# Nanobody variants against a HicB family antitoxin

The target is a type II toxin-antitoxin system HicB family antitoxin from a Tissierellia bacterium.

Target sequence: MKNRYIYPAIIKIVDEIYDVSFPDLNNCFTFGENLEDALDSANDVLSLCLYDMEKDDKNIPDASMLQDLNLDEDESVAWINVWMVPVRDKMENRSIKKTVTIPKWINDIGVENNLNFSQILQAAIKEKFDINTRN

Starting nanobody, numbered sequentially: QVQLVESGGGLVQAGGSLRLSCAASRSLGIYYVVGWYRQAPGKQRELVADITHSGSANYADSVKGRFTIARDNAKNTAYLQMNSLKPEDTAVYYCNAQKLFRDGKQLWGQGTQVTVSS

Co-folded model of the target and the binder:
């Protein structure tokens, strides 16, 4: 599993929107309102695509060379570099929203004592399954 | 310019059902989380449900078990199936799309009115 990837992104402006696609990766695309937004979004989506492929144990294709790209007249190329270590850390530790219902009297105890319900829930799950993590 | 267009709102009696649709003017891909927010008169806009490209969904407690969100990536459309509707579900429902990694400009629809009569 590699820690660094570089892939060509094809950029095309359509109706003032910067379309971004990665010819080497299936369903890896995004868009931006301007070039900066498009390049930031390209980095993010490339990271997501590669992360999903890693999690699914898929073979990750080699990047195309410039001479192998079939560019239309209105297309340009940007080479997007990603470092996967922070991406894996972010995805494995990202928070998700959970909505729960608890009896009012339990809620009131928590509020009156300034408890962090999210941290309490996490701790309870970790204890139930004997999970010890540095987070 | 990327647009989200809602449809399927209307008037329904308590206990009834409605299905909202949100069509995106272009494919949003894996980068965007798509969802529904609602706003009743005099209240703040609140999340109802959202869903990732892979199908992972979250629901507000007030609608869990009654509402189901789905996403058809091939049609660039998200659906909110609303069952067992209550008068307190009355609101303008807005489709929303936002980037998974990054806080930034969110995409919003114009809203569709849902009215639940007792």
């Amino acid at each position: 599993m590699k820690n660094r990837y570089i892939y060509p992104a094809i950029i095309k402006i359509v109706d003032e929107i910067y379309d971004v696609s990665f010819p080497d990766l299936n369903n890896c695309f995004t868009f931006g309102e301007n070039l900066e937004d498009a390049l930031d979004s390209a980095n993010d989506v490339l990271s997501l695509c590669l992360y999903d492929m890693e999690k699914d144990d898929k073979n990750i294709p080699d990047a195309s060379m410039l001479q192998d790209l079939n560019l239309d007249e209105d297309e340009s190329v940007a080479w997007i570099n990603v470092w996967m270590v922070p991406v894996r850390d972010k995805m494995e530790n990202r928070s998700i929203k959970k909505t729960v219902t608890i009896p009012k009297w339990i809620n009131d105890i928590g509020v009156e004592n300034n408890l962090n319900f999210s941290q309490i829930l996490q701790a309870a799950i970790k204890e139930k399954f004997d999970i010890n993590t540095r987070n | 310019q990327v647009q989200l267009v809602e449809s399927g709102g209307g008037l329904v009696q308590a206990g009834g059902s409605l299905r909202l649709s949100c069509a995106a003017s272009r494919s949003l891909g894996i980068y965007y989380v798509v969802g529904w927010y609602r706003q009743a008169p005099g209240k703040q806009r609140e999340l109802v449900a959202d869903i990732t490209h892979s199908g992972s969904a979250n629901y507000a407690d007030s609608v869990k078990g009654r509402f189901t969100i789905a996403r058809d990536n091939a049609k660039n459309t998200a659906y909110l199936q609303m069952n067992s509707l209550k008068p307190e579900d009355t609101a303008v429902y807005y489709c929303n799309a936002q980037k998974l990694f990054r806080d930034g400009k969110q995409l919003w629809g114009q809203g569709t009115q849902v009215t639940v009569s007792s």

Nothing here is measured in a laboratory: the structures and the effect of each change are computed by a predictive model.

## 1. Y31N + L100F

Binder Tyr31 lies against target Ser41 and hydrogen-bonds to Asp44, while binder Leu100 touches target Leu48. Predicted binding is essentially unchanged, and the starting design remains the current lead. Asn31 contacts target Thr30 and Val45 instead, and Phe100 adds Met91, so gains and losses may cancel.

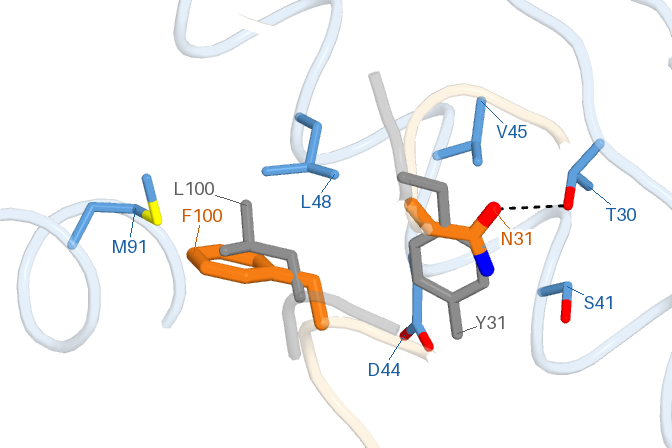
Y31N + L100F near target Thr30, Asp44 and Met91, with old side chains gray, new ones orange and target residues blue. In every panel, a dashed line is a polar contact in that particular model; the text follows the consensus of the predictions, so the two can differ.

## 2. I30A + A57T + K105D

Binder Ile30 rests on target Val45, Leu48 and Cys49, binder Lys105 pairs with target Glu33, and Ala57 makes no lasting contact. The modelled interaction gets much weaker. Ala30 only grazes target Asn27 and Asp105 cannot keep the salt bridge; either loss could be responsible.

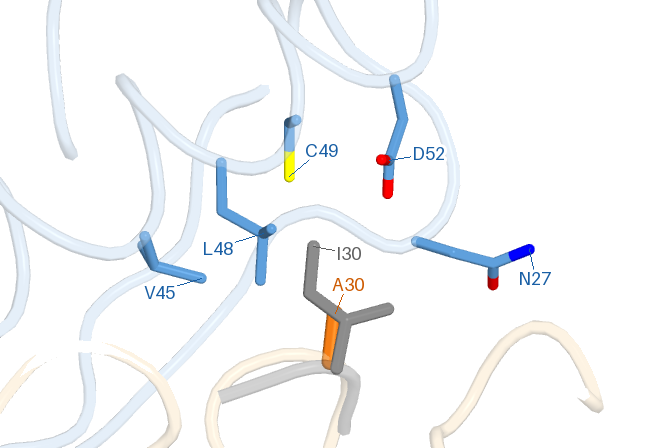
I30A beside target Asn27, Val45, Leu48 and Cys49.

## 3. R26G + Y59G

Binder Arg26 lies along target Ile17 and Phe31 and forms a salt bridge with Asp19; binder Tyr59 is off the interface. These changes are expected to hurt. The nanobody shifts, and its Val2 and Leu28 leave target Phe31, suggesting that a long side chain at 26 anchors this edge.

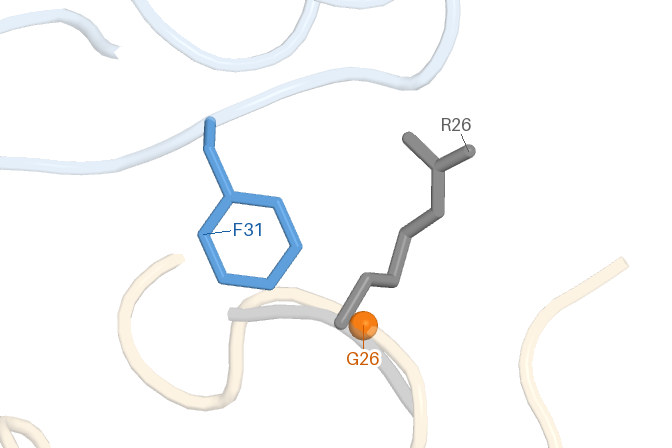
R26G near target Phe31, with the old binder laid onto the new pose.

## 4. R26H + R102H

Binder Arg26 pairs with target Asp19, and binder Arg102 with target Asp44. Predicted binding is weaker. His26 keeps its packing but only hydrogen-bonds to Asp19, and His102 loses steady contact. Histidine, shorter and mostly neutral, probably suits these acidic partners less well.

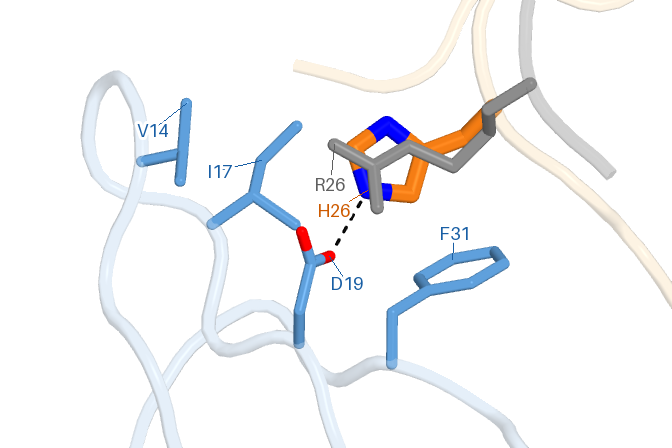
R26H with target Ile17, Asp19 and Phe31.

## 5. S27R + Y31R + Y32M

In CDR1, Ser27 touches target Phe29, Tyr31 meets target Ser41 and Asp44, and Tyr32 leans on target Phe31. The variant is far less likely to bind, by the model. No reliable pose emerges, so contacts cannot explain the result.

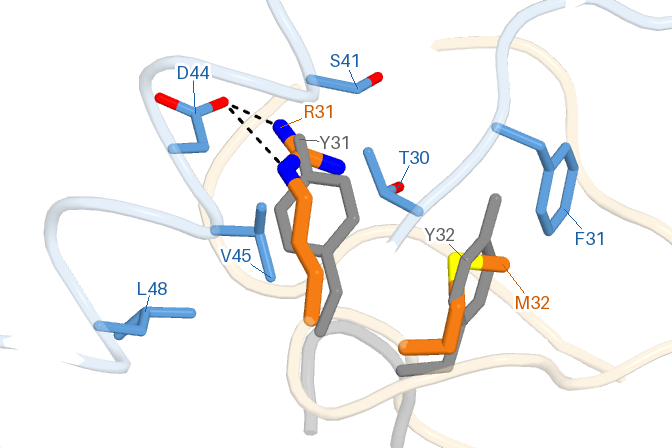
Y31R and Y32M near target Phe31, Ser41 and Asp44.

## 6. I30Q + Y32L

Binder Ile30 covers the nonpolar patch around target Val45, and binder Tyr32 meets target Phe31. The pair of changes is expected to hurt greatly. The model cannot place the variant with confidence; a polar amide at 30 or the missing ring at 32 may be the cause.

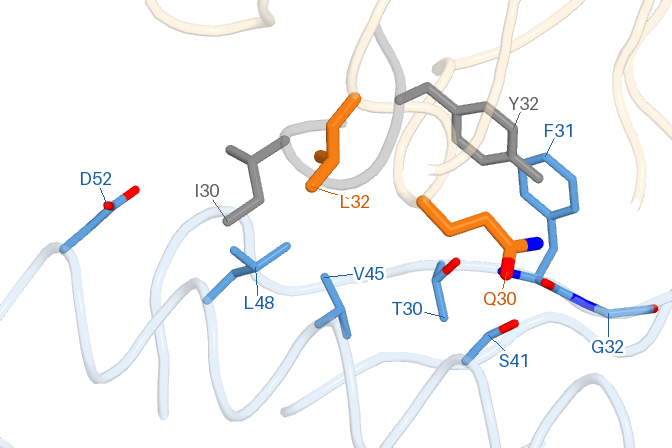
I30Q + Y32L laid onto the earlier pose, near target Phe31, Val45 and Leu48.

## 7. G29Y + Y31K + Y59S

Binder Gly29 brushes target Phe29, Tyr31 bonds to target Asp44, and Tyr59 has no stable partner. Predicted binding is much weaker. The pose is again uncertain, leaving any explanation, such as crowding where glycine stood, speculative.

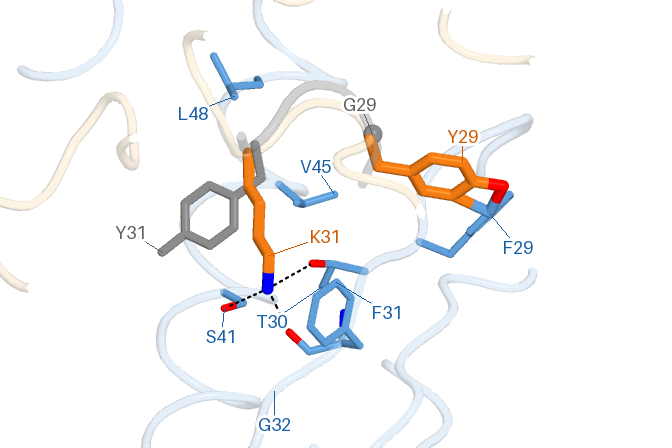
Y31K and G29Y near target Phe29, Phe31 and Ser41.

## 8. R26K + L100F

Binder Arg26 contacts target Ile17, Asp19 and Phe31, and Leu100 touches only target Leu48. The modelled interaction gets stronger, and this variant becomes the current lead. Lys26 preserves arginine's contacts, while Phe100 extends to target Met91 and Arg94. The broader packing plausibly helps, although L100F brought no net gain alongside Y31N.

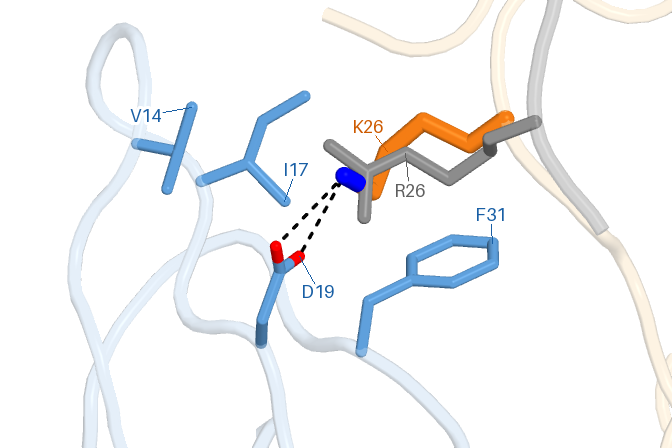
R26K with target Ile17, Asp19 and Phe31.

## 9. G29N + F101L

Binder Gly29 skims target Phe29, while Phe101 spans target Asp44, Leu48, Lys90 and Met91. By the model, binding becomes far less likely. Asn29 gains a hydrogen bond to the target Phe29 backbone, but Leu101 loses Lys90 and Met91. Leucine may be too small here, or position 29 may need glycine's flexibility.

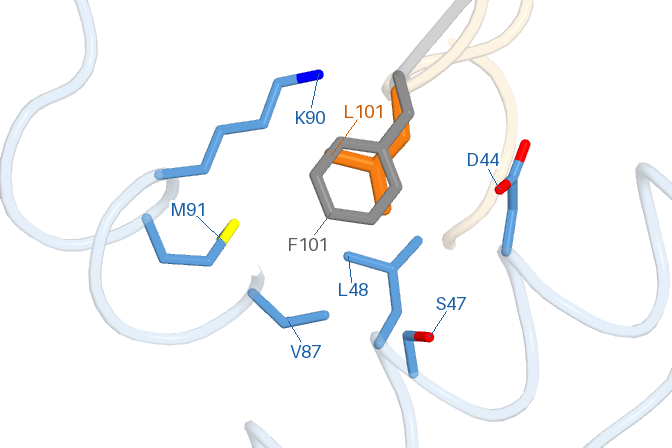
F101L among target Asp44, Leu48, Lys90 and Met91.

## 10. I30P + Y31N + R102K

Binder Ile30 sits on target Val45, Leu48 and Cys49, Tyr31 bonds to target Asp44, and Arg102 forms a salt bridge with that same aspartate. Together the changes are expected to help, and all pass into the current lead.

Pro30 settles against target Phe29 and Val45, and Asn31 hydrogen-bonds to target Thr30 and Asp44. Lys102 gives up the salt bridge, but the binder backbone at 100–102 now bonds to Asp44. Proline may stiffen CDR1 while the smaller asparagine lets CDR3 close around this carboxylate.

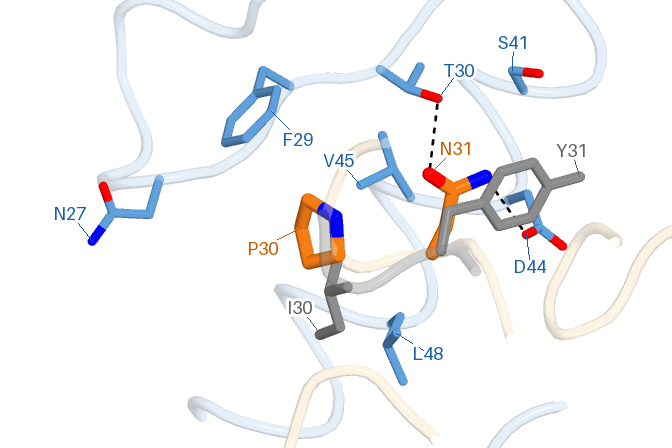
Y31N and I30P near target Phe29, Thr30, Asp44 and Val45.

## 11. L28I + P30L

Binder Leu28 presses on target Phe31, and Pro30 on target Phe29 and Val45. Predicted binding is far weaker. Ile28 makes only glancing contact, Leu30 keeps just Val45, and binder Asn31 and Phe100 lose their bonds to target Asp44. Loop shape seems to matter more than hydrophobicity alone.

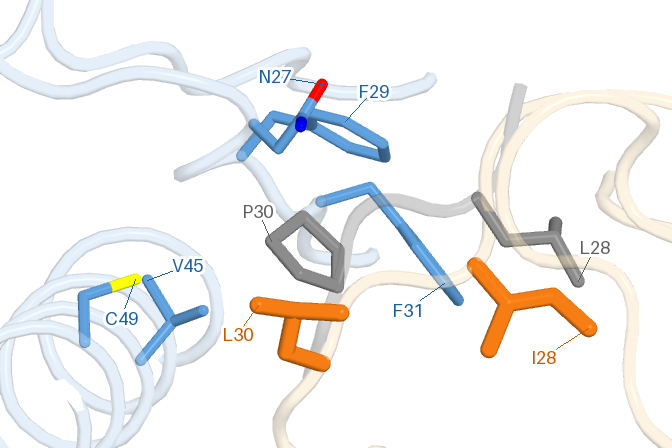
L28I + P30L beside target Phe29, Phe31 and Val45.

## 12. P30G + K99R + K102R

Binder Pro30 touches target Phe29 and Val45, Lys99 pairs with target Asp37, and Lys102 lies against target Asn43 and Asp44. The modelled interaction gets weaker. Arg99 keeps Asp37 and Arg102 forms salt bridges with target Asp40 and Asp44, yet binder residues 31, 100 and 101 lose their hydrogen bonds to Asp44. The added salt bridges apparently cannot replace that network and proline's packing.

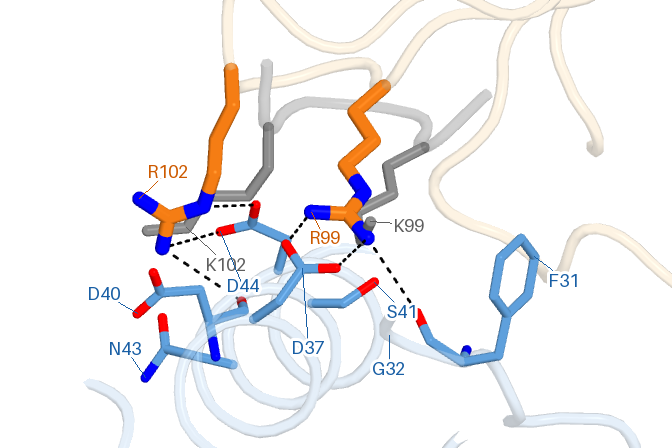
K102R and K99R with target Asp37, Asp40 and Asp44.

## 13. K99F + D103A

Binder Lys99 pairs with target Asp37 and touches Asp40 and Ser41; binder Asp103 has no steady partner. This variant is more likely to bind, by the model, and takes over as the current lead.

Phe99 lies across target Asp40, Ser41 and Asp44, and its backbone bonds to Asn132. Ala103 nestles against target Asp130 and Ile131, pairing backbones with Asp130. Removing a negative charge may admit the target's C-terminal loop, though the ring at 99 could also contribute.

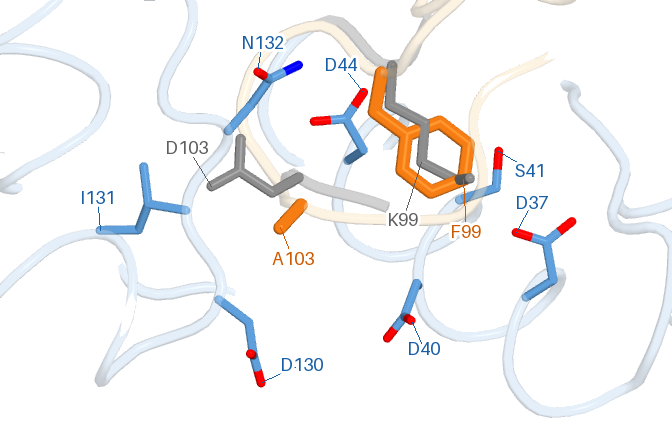
K99F + D103A with target Asp40, Ser41, Asp130 and Asn132.

## 14. V33L + F101M

Binder Val33 touches target Arg134, while Phe101 contacts target Ser47, Leu48, Val87, Lys90 and Met91. The changes are expected to hurt considerably. Leu33 retains Arg134, although binder Gln98 loses it, and Met101 gives up Ser47, Leu48 and Met91. Like leucine, methionine seems unable to fill the ring's place.

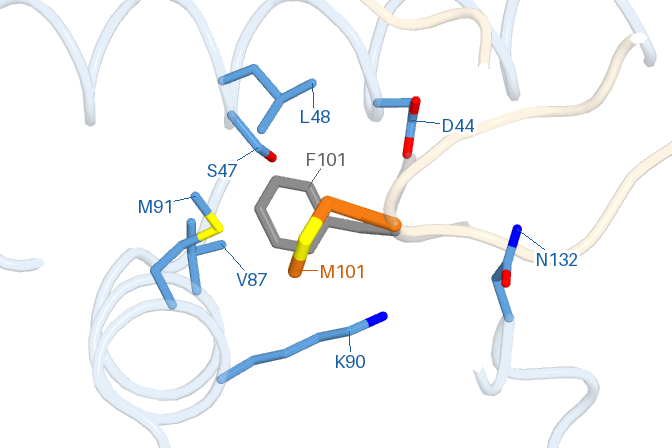
F101M among target Leu48, Val87, Lys90 and Met91.

## 15. P30I + N31Y

These changes restore the starting residues where Pro30 meets target Phe29 and Val45 and Asn31 bonds to target Thr30, Ser41 and Asp44. Predicted binding is much weaker. The pose moves, Tyr31 occupies the patch Ile30 once held, and binder Lys26 and Tyr32 leave target Phe31. The bulkier pair probably no longer fits alongside the altered CDR3.

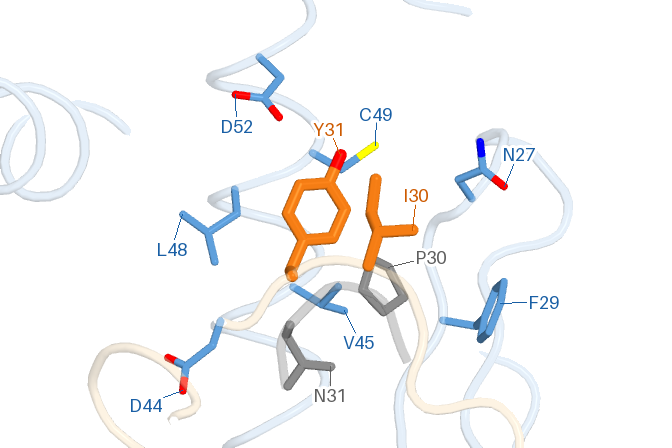
P30I + N31Y near target Phe29, Asp44, Val45 and Leu48.

## 16. G29Q + Q98T

Binder Gly29 lightly touches target residues 29–31, while Gln98 bonds to target Asn132 and rests on Arg134. The modelled interaction gets far weaker. Gln29 engages target Phe31, but the nanobody shifts, dislodging its Val2, and Thr98 has no lasting contact. Crowding at 29 and lost reach at 98 are both plausible causes.

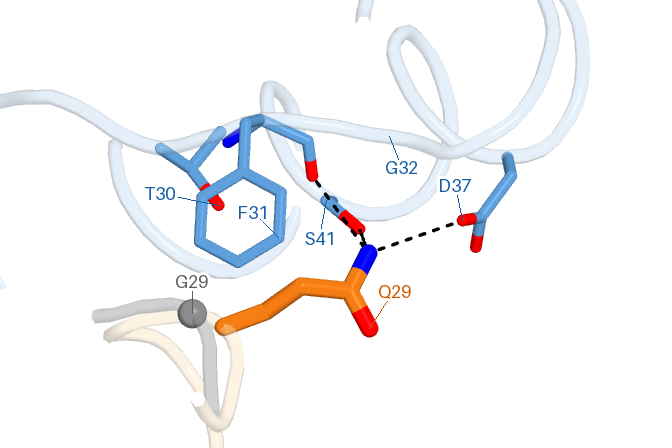
G29Q near target Thr30 and Phe31, with the old binder laid onto the new pose.

## 17. F99L + K105L

Binder Phe99 covers target Asp40, Ser41 and Asp44, and Lys105 pairs with target Glu33. Predicted binding holds about steady, and the current lead stays. Leu99 keeps only Ser41, while Leu105 lies against target Glu33 and Asp37. Neither the ring nor the charge appears essential, unless the changes offset each other.

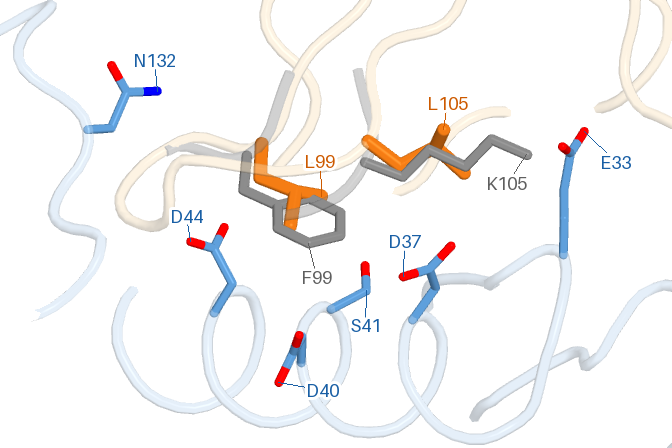
F99L + K105L with target Glu33, Asp37 and Ser41.

## The final design

Variant 13 is the best overall, carrying R26K + I30P + Y31N + K99F + L100F + R102K + D103A. Its interface is confidently modelled, and its predicted binding is far stronger than the starting design's.

Final sequence: QVQLVESGGGLVQAGGSLRLSCAASKSLGPNYVVGWYRQAPGKQRELVADITHSGSANYADSVKGRFTIARDNAKNTAYLQMNSLKPEDTAVYYCNAQFFFKAGKQLWGQGTQVTVSS

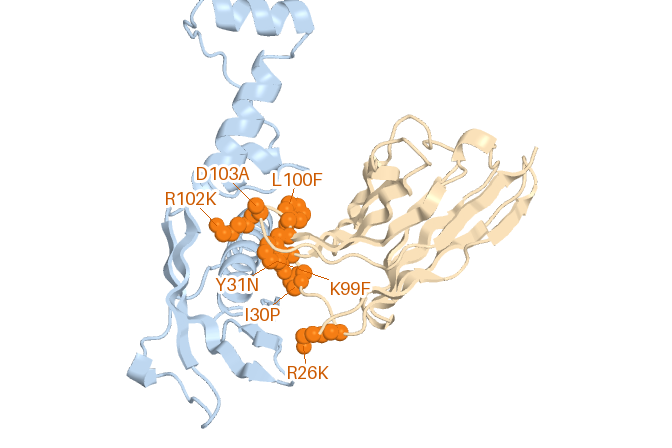
The final complex, with the target pale blue, the binder pale orange and changed side chains as orange spheres.

## What the predictions favor

Because the changes came in groups, individual preferences remain inferences. Along the target's strands, the predictions favor a long, positive side chain at binder position 26 for target Asp19, with Leu28 and Tyr32 against target Phe31. They also favor a compact CDR1: Gly29, Pro30 against target Val45, and Asn31 bonding to target Thr30, Ser41 and Asp44.

On the helices, the favored CDR3 offers backbone hydrogen bonds to target Asp44, with lysine at 102 and aromatic rings at 100 and especially 101 against target Leu48 and Met91. Binder Gln98 and a small, neutral residue at 103 engage the target's C-terminal loop, while 99 and 105 appear more tolerant.

The predictions argue against adding a side chain at 29, losing the ring at 32 or 101, removing the positive charge at 26, placing an acid opposite target Glu33, and gaining salt bridges at the cost of the hydrogen bonds around target Asp44.